# Substitutions in a minibinder against a Serratia tail fiber assembly protein

The target is a Caudovirales tail fiber assembly protein from Serratia.

Target sequence: MQHIKNLKRYTPEELFLGENVIYLQDDNGIDWYAAQKLFSPDTVKLAYDESGIICAINSDVSMLWPIGLSVIELNPTKLPKRCLANGEWVFDGKKVSQRIYSAEERMASAEARKNELLASAGKAVAPLQDAVDLDMATEAEKALLADWKKYRVTVNRLDMSAPEINWPVVPGL

Starting minibinder: MPSPKMREIYKMLPDVVKELKKKHPGLTVDQLFQKFMREVGSDGLNSLEKSYIYIKFYEAWEAA

Predicted structure:
Amino acid sequence: MQHIKNLKRYTPEELFLGENVIYLQDDNGIDWYAAQKLFSPDTVKLAYDESGIICAINSDVSMLWPIGLSVIELNPTKLPKRCLANGEWVFDGKKVSQRIYSAEERMASAEARKNELLASAGKAVAPLQDAVDLDMATEAEKALLADWKKYRVTVNRLDMSAPEINWPVVPGL
Amino acid sequence: MPSPKMREIYKMLPDVVKELKKKHPGLTVDQLFQKFMREVGSDGLNSLEKSYIYIKFYEAWEAA
């Protein structure tokens, strides 16, 4: 089972893949493109960062380009079935587990979602409000405008520090 | 030569790199690159294609 640590940019003595390629070497000076041949075709390959967060997953190691990362191969049975390279999973040196977020991290993620929903609501409101202001709105447009405004008020008032946040249903769904 | 996916990536780089650099001032260019490639969905790109994108990413990062 191969484990390639801390791949970083370097310049090899011979540019065996040409000049328009960024070459990577691990802590032991092993070239990334050469190291790919050492991995088994039957394993899953994980690229993970300095905090252990999994950044890429592939059975074909040639599909990874892990600058600034480490790469390990695992038996596929050791990879949790729901594991994705989505920032929610970590490698601790032995096993893969779901990331545990602090209250601060959960609140920051919730705040980002709140800001996205407020921006989307603003985009929905703007043309409806213009139609109302110009006395051009249909009754359906007036009703939809009211729904979006209520939605936006509700989203804005949500408590992002709460352990569970009740996100309102998007209007028009 | 660049695939449609690579052309799409190249078009977004100036604005996206500027935003990533602003939003994450404590991250290195390599950390920002990995974050970008995860967000854009790079699963269909091989190691050499990703290396070529990195060159363009780094140029945009220096310019930002």
């Amino acid at each position: 089972m191969q484990h390639i640590k801390n791949l970083k940019r370097y310049t090899p003595e011979e540019l065996f893949l040409g000049e328009n390629v960024i070459y990577l070497q691990d802590d032991n000076g092993i070239d990334w493109y050469a190291a790919q041949k050492l991995f088994s075709p039957d394993t899953v390959k994980l690229a993970y960062d300095e905090s252990g967060i999994i950044c890429a997953i592939n059975s074909d190691v040639s599909m990874l380009w892990p600058i600034g990362l480490s790469v390990i191969e695992l038996n596929p049975t050791k990879l949790p079935k729901r594991c994705l390279a989505n920032g929610e999973w970590v490698f601790d040196g032995k096993k893969v587990s779901q990331r545990i977020y602090s209250a601060e991290e959960r609140m920051a993620s919730a705040e980002a979602r709140k800001n996205e929903l407020l921006a989307s609501a603003g985009k929905a409101v703007a043309p409806l409000q213009d139609a109302v202001d110009l006395d051009m709105a249909t009754e359906a447009e007036k009703a939809l405008l009211a729904d979006w405004k209520k939605y936006r008020v509700t989203v804005n008032r949500l408590d992002m520090s709460a352990p569970e946040i009740n996100w309102p249903v998007v209007p028009g769904l | 030569m660049p695939s449609p996916k690579m052309r799409e990536i190249y078009k977004m780089l100036p604005d996206v790199v500027k935003e990533l650099k602003k939003k994450h001032p404590g991250l290195t260019v390599d950390q920002l690159f990995q974050k970008f490639m995860r967000e854009v969905g790079s699963d269909g790109l091989n190691s050499l294609e990703k290396s070529y994108i990195y060159i363009k990413f780094y140029e945009a990062w220096e310019a930002a």

All structures and outcomes here come from computational predictions, and no affinity was measured.

## Y54K

Y54K was predicted to diminish binding sharply. In the starting design, Tyr54 on the binder's third helix rested against the target's Ile22, Trp65 and Ile67. With lysine there, no reliable binding pose emerged. A charged, flexible side chain was probably a poor replacement for a broad ring on this hydrophobic patch.

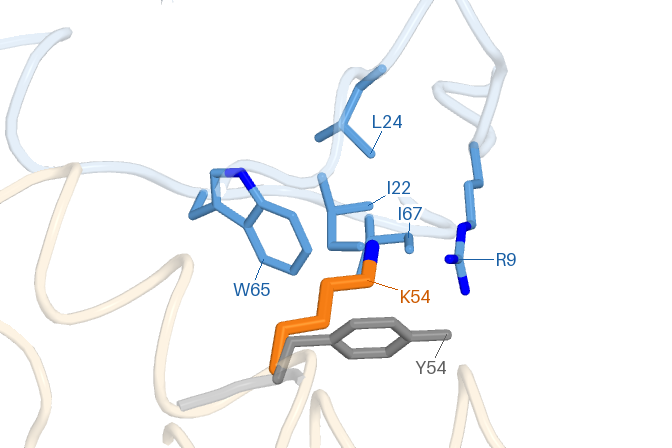
Y54K overlaid on the earlier pose near target Ile22, Trp65 and Ile67, with the old side chain in gray, the new one in orange and target residues in blue. Each close-up shows one of several predicted models, with close polar atoms joined by dashes; the text goes by what most predictions agree on, which may be fewer bonds.

## L45K

The L45K mutant was predicted to be neutral, and the starting design was kept. Leu45, in a binder loop, only grazed the target's Met63, and lysine did the same. So little contact may explain why a charge was tolerated.

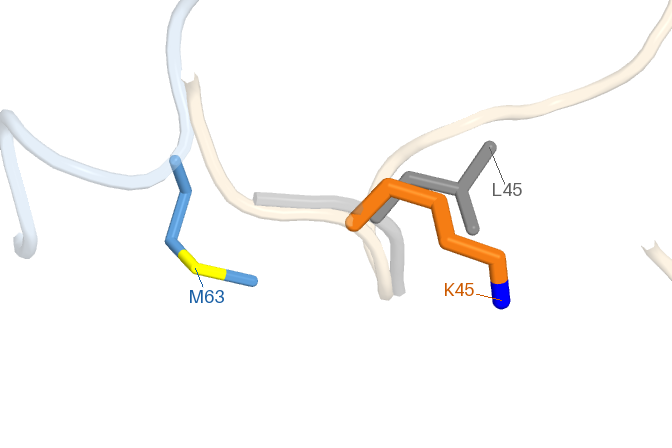
L45K beside target Met63.

## Q34N

Q34N, on the binder's second helix, was expected to help, and this mutant became the best design so far. Gln34 had hydrogen bonded to the backbone of the target's Trp65 and Ile67 while touching Leu69. Asparagine kept the Ile67 bond and the Leu69 contact but gave up the bond to Trp65. The contacts alone did not explain the gain, although a shorter amide has less flexibility to lose on binding.

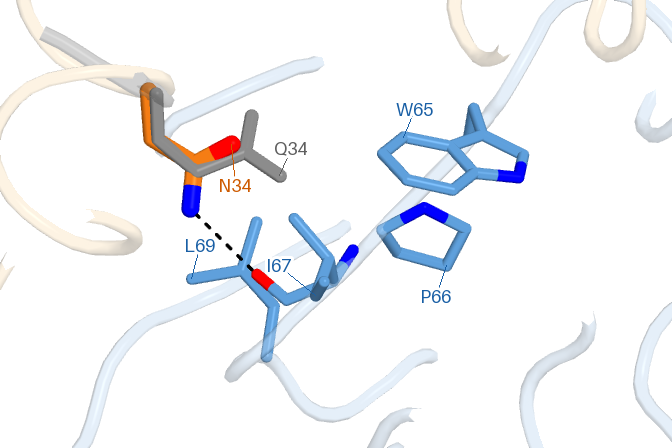
Q34N with target Trp65, Pro66, Ile67 and Leu69.

## F33L

Adding F33L produced a much poorer predicted binder. Phe33, also on the second helix, had lain against the target's Trp65 and Ile67, whereas leucine found no stable contact. The binder shifted, and its Asp30, Gln31 and Asn34 lost interactions too. The ring seemed to hold this stretch of helix in place.

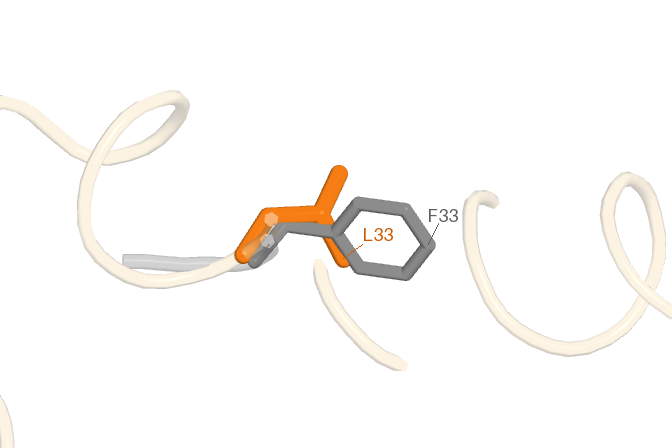
F33L, with the old binder overlaid on the new pose and no target residue near enough to show.

## K50Y

K50Y was computed to be unfavorable. Lys50, on the binder's third helix, had both leaned on the target's Trp65 and donated a hydrogen bond to the backbone of Met63. Tyrosine preserved the packing without the bond, and several contacts from the second helix disappeared. Its hydroxyl, fixed on a rigid ring, probably could not reach the same spot.

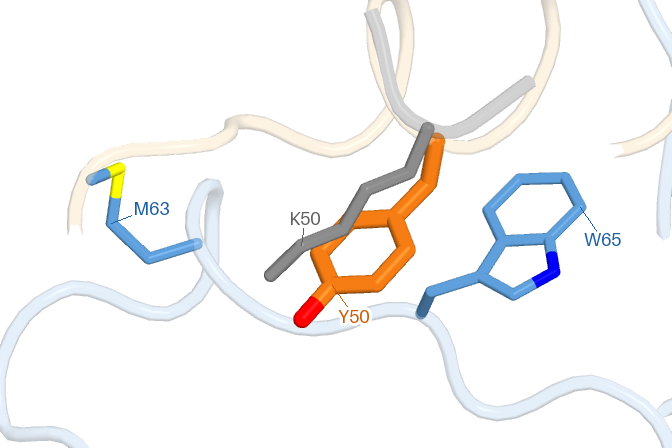
K50Y near target Met63 and Trp65, with the old binder overlaid on the new pose.

## K50I

At the same position, K50I was expected to hurt badly. Isoleucine still met the target's Trp65, but its side chain cannot form a hydrogen bond, so the link to Met63 was lost. The binder's Phe33 also parted from target Ile67. Hydrophobic contact alone appeared insufficient here.

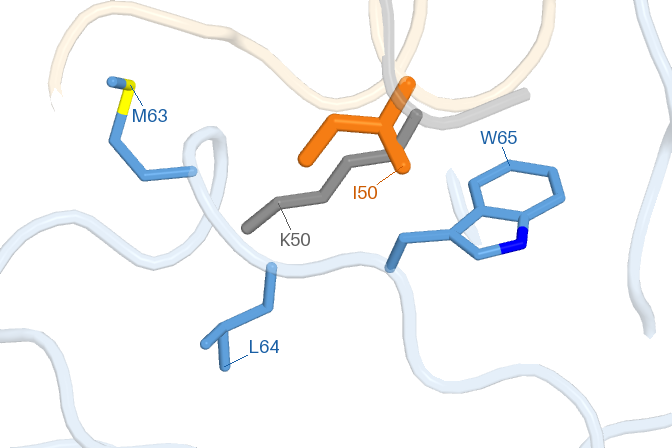
K50I with target Met63, Leu64 and Trp65.

## S47G

S47G was predicted to boost binding and was carried forward with Q34N. Ser47, near the start of the binder's third helix, had hydrogen bonded to the target's Gln36 and to the backbone of Ser62 and Leu64, and had touched Trp65. Glycine retained only the backbone-to-backbone bond with Ser62, and the binder's Ser51 lost its bond to target Ile22.

A gain from fewer contacts had no obvious explanation. Possibly the two backbones fitted together more comfortably with no side chain between them.

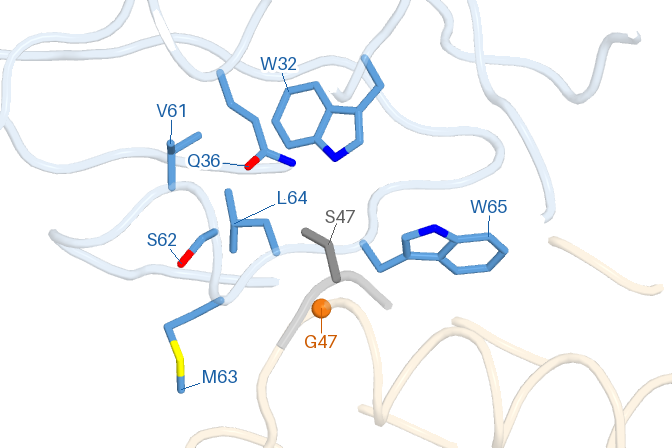
S47G among target Trp32, Gln36 and Val61 through Trp65.

## Q31R

Q31R left predicted binding essentially unchanged and was not adopted. On the binder's second helix, the hydrogen bond from Gln31 to the target's Glu50 became a salt bridge from arginine. Charge pairing may have added little because charged groups are already well stabilized by water.

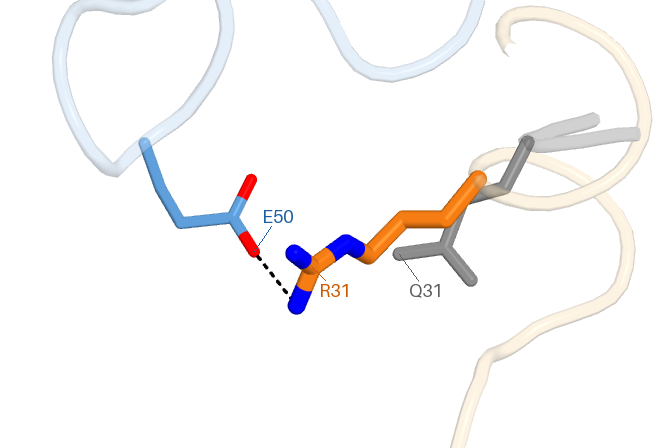
Q31R facing target Glu50.

## Y54L

The Y54L mutant was a far poorer predicted binder than the best design so far. Leucine touched the target's Ile22 and Trp65 but no longer reached Ile67, and the binder's Gln31 lost its bond to Glu50. New contacts elsewhere on the third helix did not compensate. The patch seemed to call for a particular shape as well as hydrophobicity.

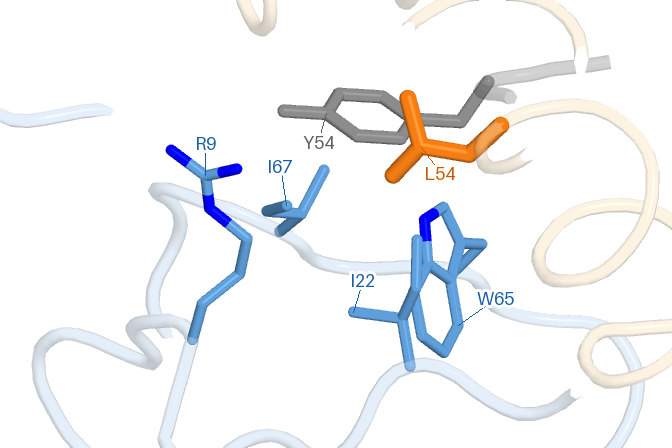
Y54L with target Arg9, Ile22, Trp65 and Ile67.

## Y54F+I55Y

Together, Y54F+I55Y were predicted to be strongly deleterious. Phe54 kept the contact with the target's Ile22 but exchanged Trp65 and Ile67 for Arg9. Its helix neighbor Ile55 had touched Ile22, and the larger Tyr55 extended to Glu19 and Asn20 as well. Meanwhile, the binder's Phe33 lost both Trp65 and Ile67.

The disruption of that aromatic packing was a likely cause, but the pair could not reveal whether the missing hydroxyl or the added bulk was responsible.

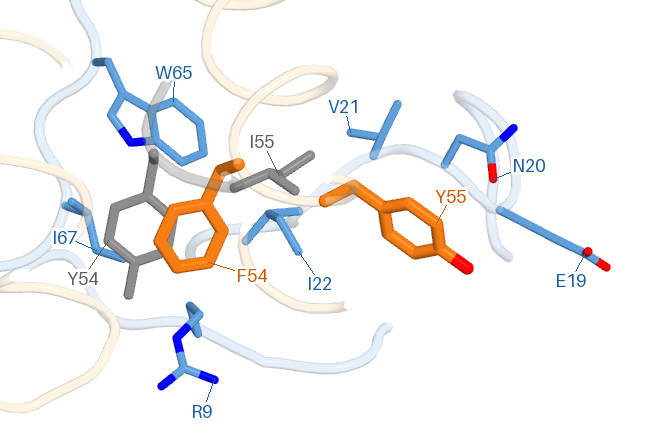
Y54F+I55Y with target Arg9, Glu19 through Ile22, Trp65 and Ile67.

## F33M

F33M was computed to be highly unfavorable. Methionine is hydrophobic and adaptable, yet it made no lasting contact in place of the ring's packing on target Trp65 and Ile67. The pose moved, separating the binder's Gln31 from Glu50 and its Asn34 from Leu69. Flexibility apparently could not replace a flat aromatic face.

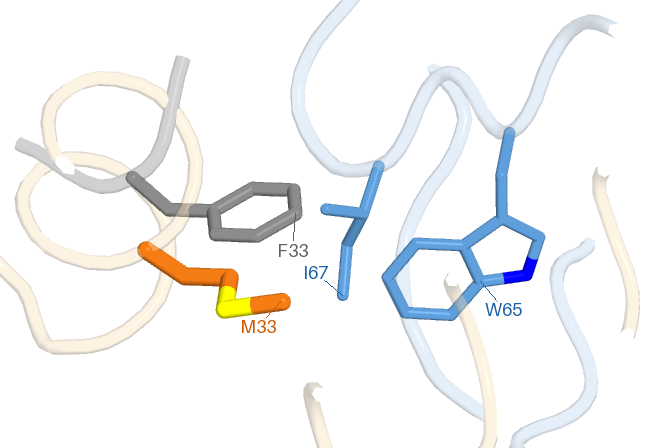
F33M near target Trp65 and Ile67.

## G47I

G47I was predicted to diminish binding greatly. Isoleucine made contact with the target's Val21 and Tyr33, but glycine's backbone bond to Ser62 was gone. The binder's Ser51 and Tyr54 both came away from target Trp65. The branched side chain probably wedged the helix out of position, consistent with this site preferring glycine even to serine.

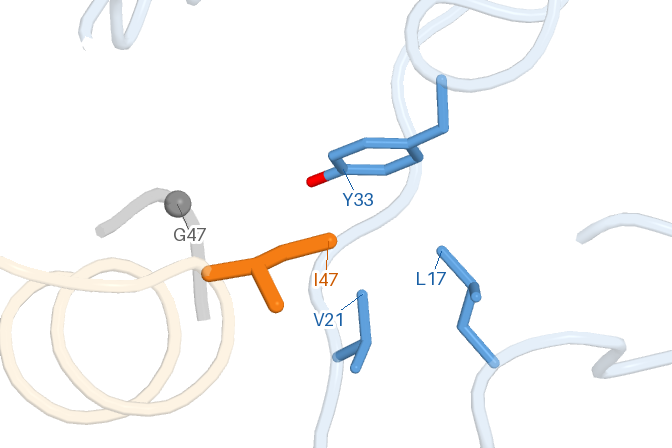
G47I near target Leu17, Val21 and Tyr33, with the old binder overlaid on the new pose.

## F33V

With F33V, the design was expected to suffer heavily. Valine made no consistent contact with the target, the binder moved, and its Asp30 and Asn34 both let go of target Ile67. Leucine, methionine and valine had now all been unable to take over the packing of Phe33, suggesting that the ring's size and shape mattered.

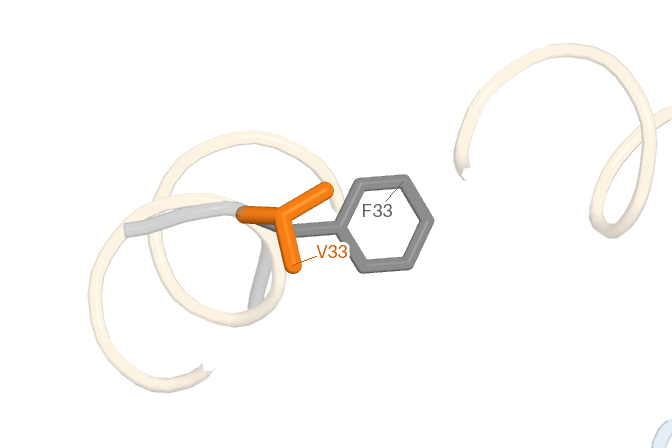
F33V, with the old binder overlaid on the new pose and no target residue within drawing range.

## K50Q+S51Q

K50Q+S51Q gave a better predicted binder, which became the best design so far. Gln50 did what lysine had done, bonding to the backbone of the target's Met63 and lying against Trp65. Next to it on the third helix, Ser51 had only touched Trp65. Gln51 kept that contact, added packing on target Val21 and Ile22, and hydrogen bonded to the backbone of Asn20 and Ile22.

Glutamine's length and its ability to both donate and accept hydrogen bonds suit an exposed loop backbone. The new contacts came from position 51, but neither substitution was tried alone, so the gain belonged to the pair.

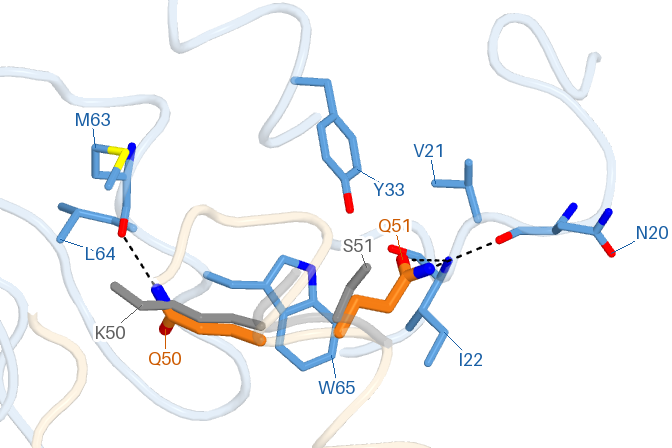
K50Q+S51Q with target Asn20 through Ile22, Tyr33 and Met63 through Trp65.

## N34G

N34G was predicted to be deleterious. Glycine lost asparagine's hydrogen bond to the backbone of target Ile67 and merely brushed Cys55 and Leu69. The binder's Lys35 gained salt bridges to target Asp49 and Glu50, but its Gln31 and Gly47 lost their bonds. Removing the polar side chain probably cost an anchor, and glycine can also loosen a helix.

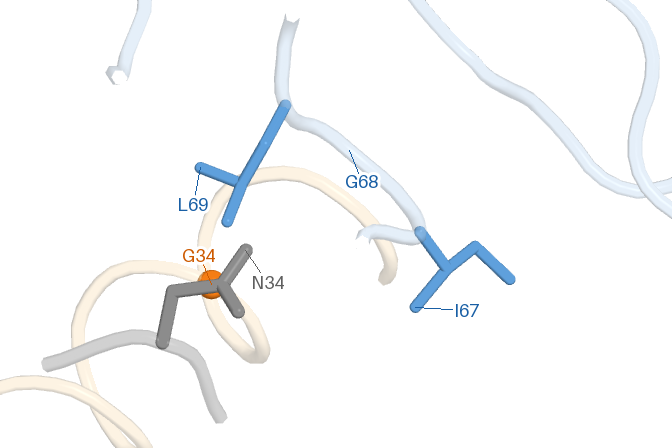
N34G beside target Ile67, Gly68 and Leu69.

## R38T

The predicted effect of R38T was negligible, so arginine stayed. In the best design so far, Arg38 on the second helix formed a salt bridge with the target's Asp49 and lay against Ile53 and Cys55. Threonine traded all of this for a contact with target Asn86, suggesting that the arginine's interactions were dispensable.

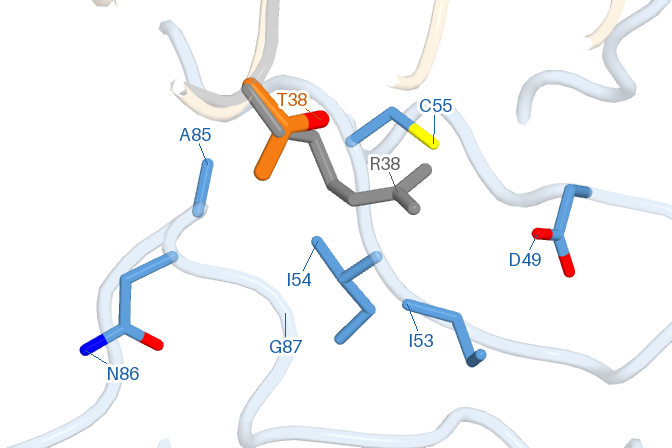
R38T with target Asp49, Ile53 through Cys55 and Ala85 through Gly87.

## Y54A

Y54A was expected to hurt. Of tyrosine's partners on the target, alanine retained only Trp65, and the binder's Gln51 lost its bond to Asn20. The binder's Tyr58 picked up contacts with target Arg9 and Ile22, perhaps covering part of the vacated surface. The penalty was milder than for lysine or leucine, though those were tried in earlier designs, so side-chain size alone did not seem to explain this position.

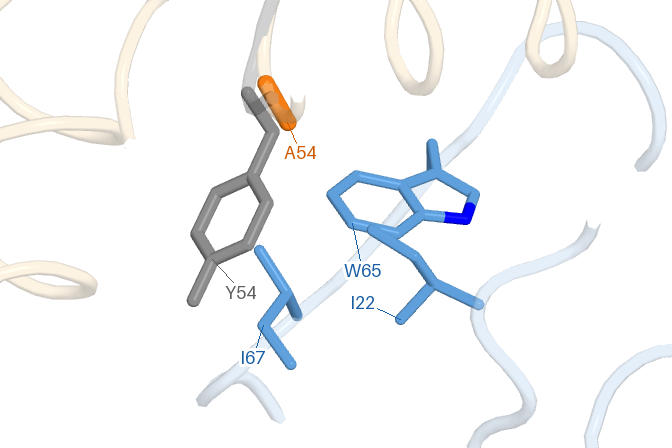
Y54A with target Ile22, Trp65 and Ile67.

## N34H+R38V

N34H+R38V was computed to be about neutral and was not kept. Like asparagine, His34 bonded to the backbone of target Ile67 and touched Leu69, and it also reached Cys55. Val38 gave up the Asp49 salt bridge and the Ile53 contact, resting instead on target Cys55 and Asn86. The binder's Phe33 lost contact with Ile67. Both positions may tolerate these residues, although opposing effects could have canceled.

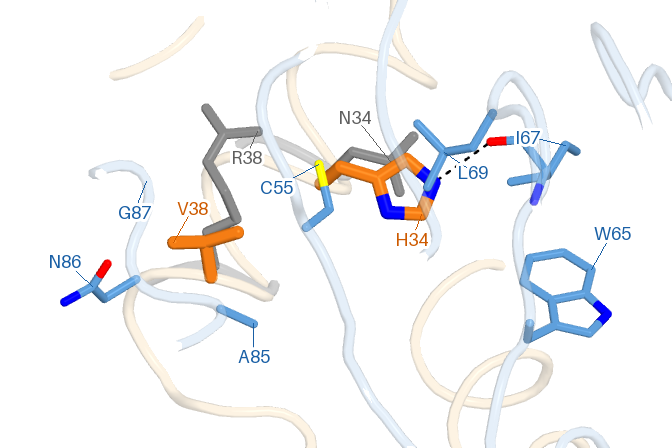
N34H+R38V with target Cys55, Trp65, Ile67, Leu69 and Ala85 through Gly87.

## What this target wants from a binder

The best design overall carried Q34N+S47G+K50Q+S51Q. It was a far better predicted binder than the starting design, with a confidently modelled interface.

Final minibinder: MPSPKMREIYKMLPDVVKELKKKHPGLTVDQLFNKFMREVGSDGLNGLEQQYIYIKFYEAWEAA

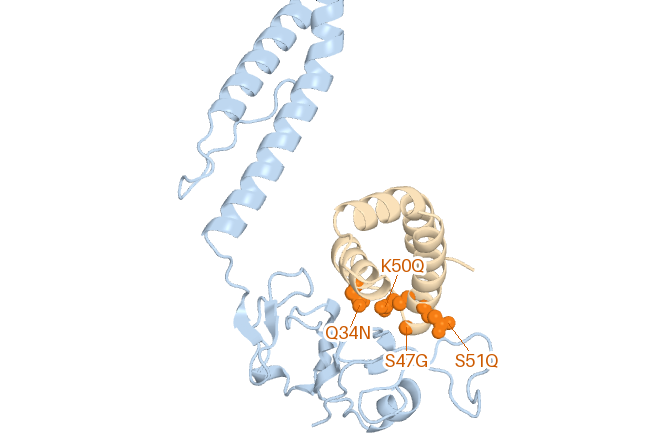
The final complex, with the target in pale blue, the binder in pale orange and side chains that differ from the start as orange spheres.

Above all, the predictions favored aromatic cover for the target's hydrophobic patch: binder Phe33 against Trp65 and Ile67, and binder Tyr54 against those residues and Ile22. Around that core, they favored polar side chains that reach the target's backbone, with Asn34 bonding to Ile67, Gln50 to Met63, and Gln51 to Asn20 and Ile22. The glutamines were supported only as a pair. At binder position 47, where the backbone meets target Ser62, glycine was preferred.

Salt bridges from binder positions 31 and 38 to the target's Glu50 and Asp49 appeared optional, and loop position 45 accepted a charge. The predictions argued against replacing either core ring with a non-aromatic side chain, combining Phe54 with Tyr55, putting a bulky residue at position 47, or giving up the hydrogen bonds from positions 34 and 50 to the target's backbone.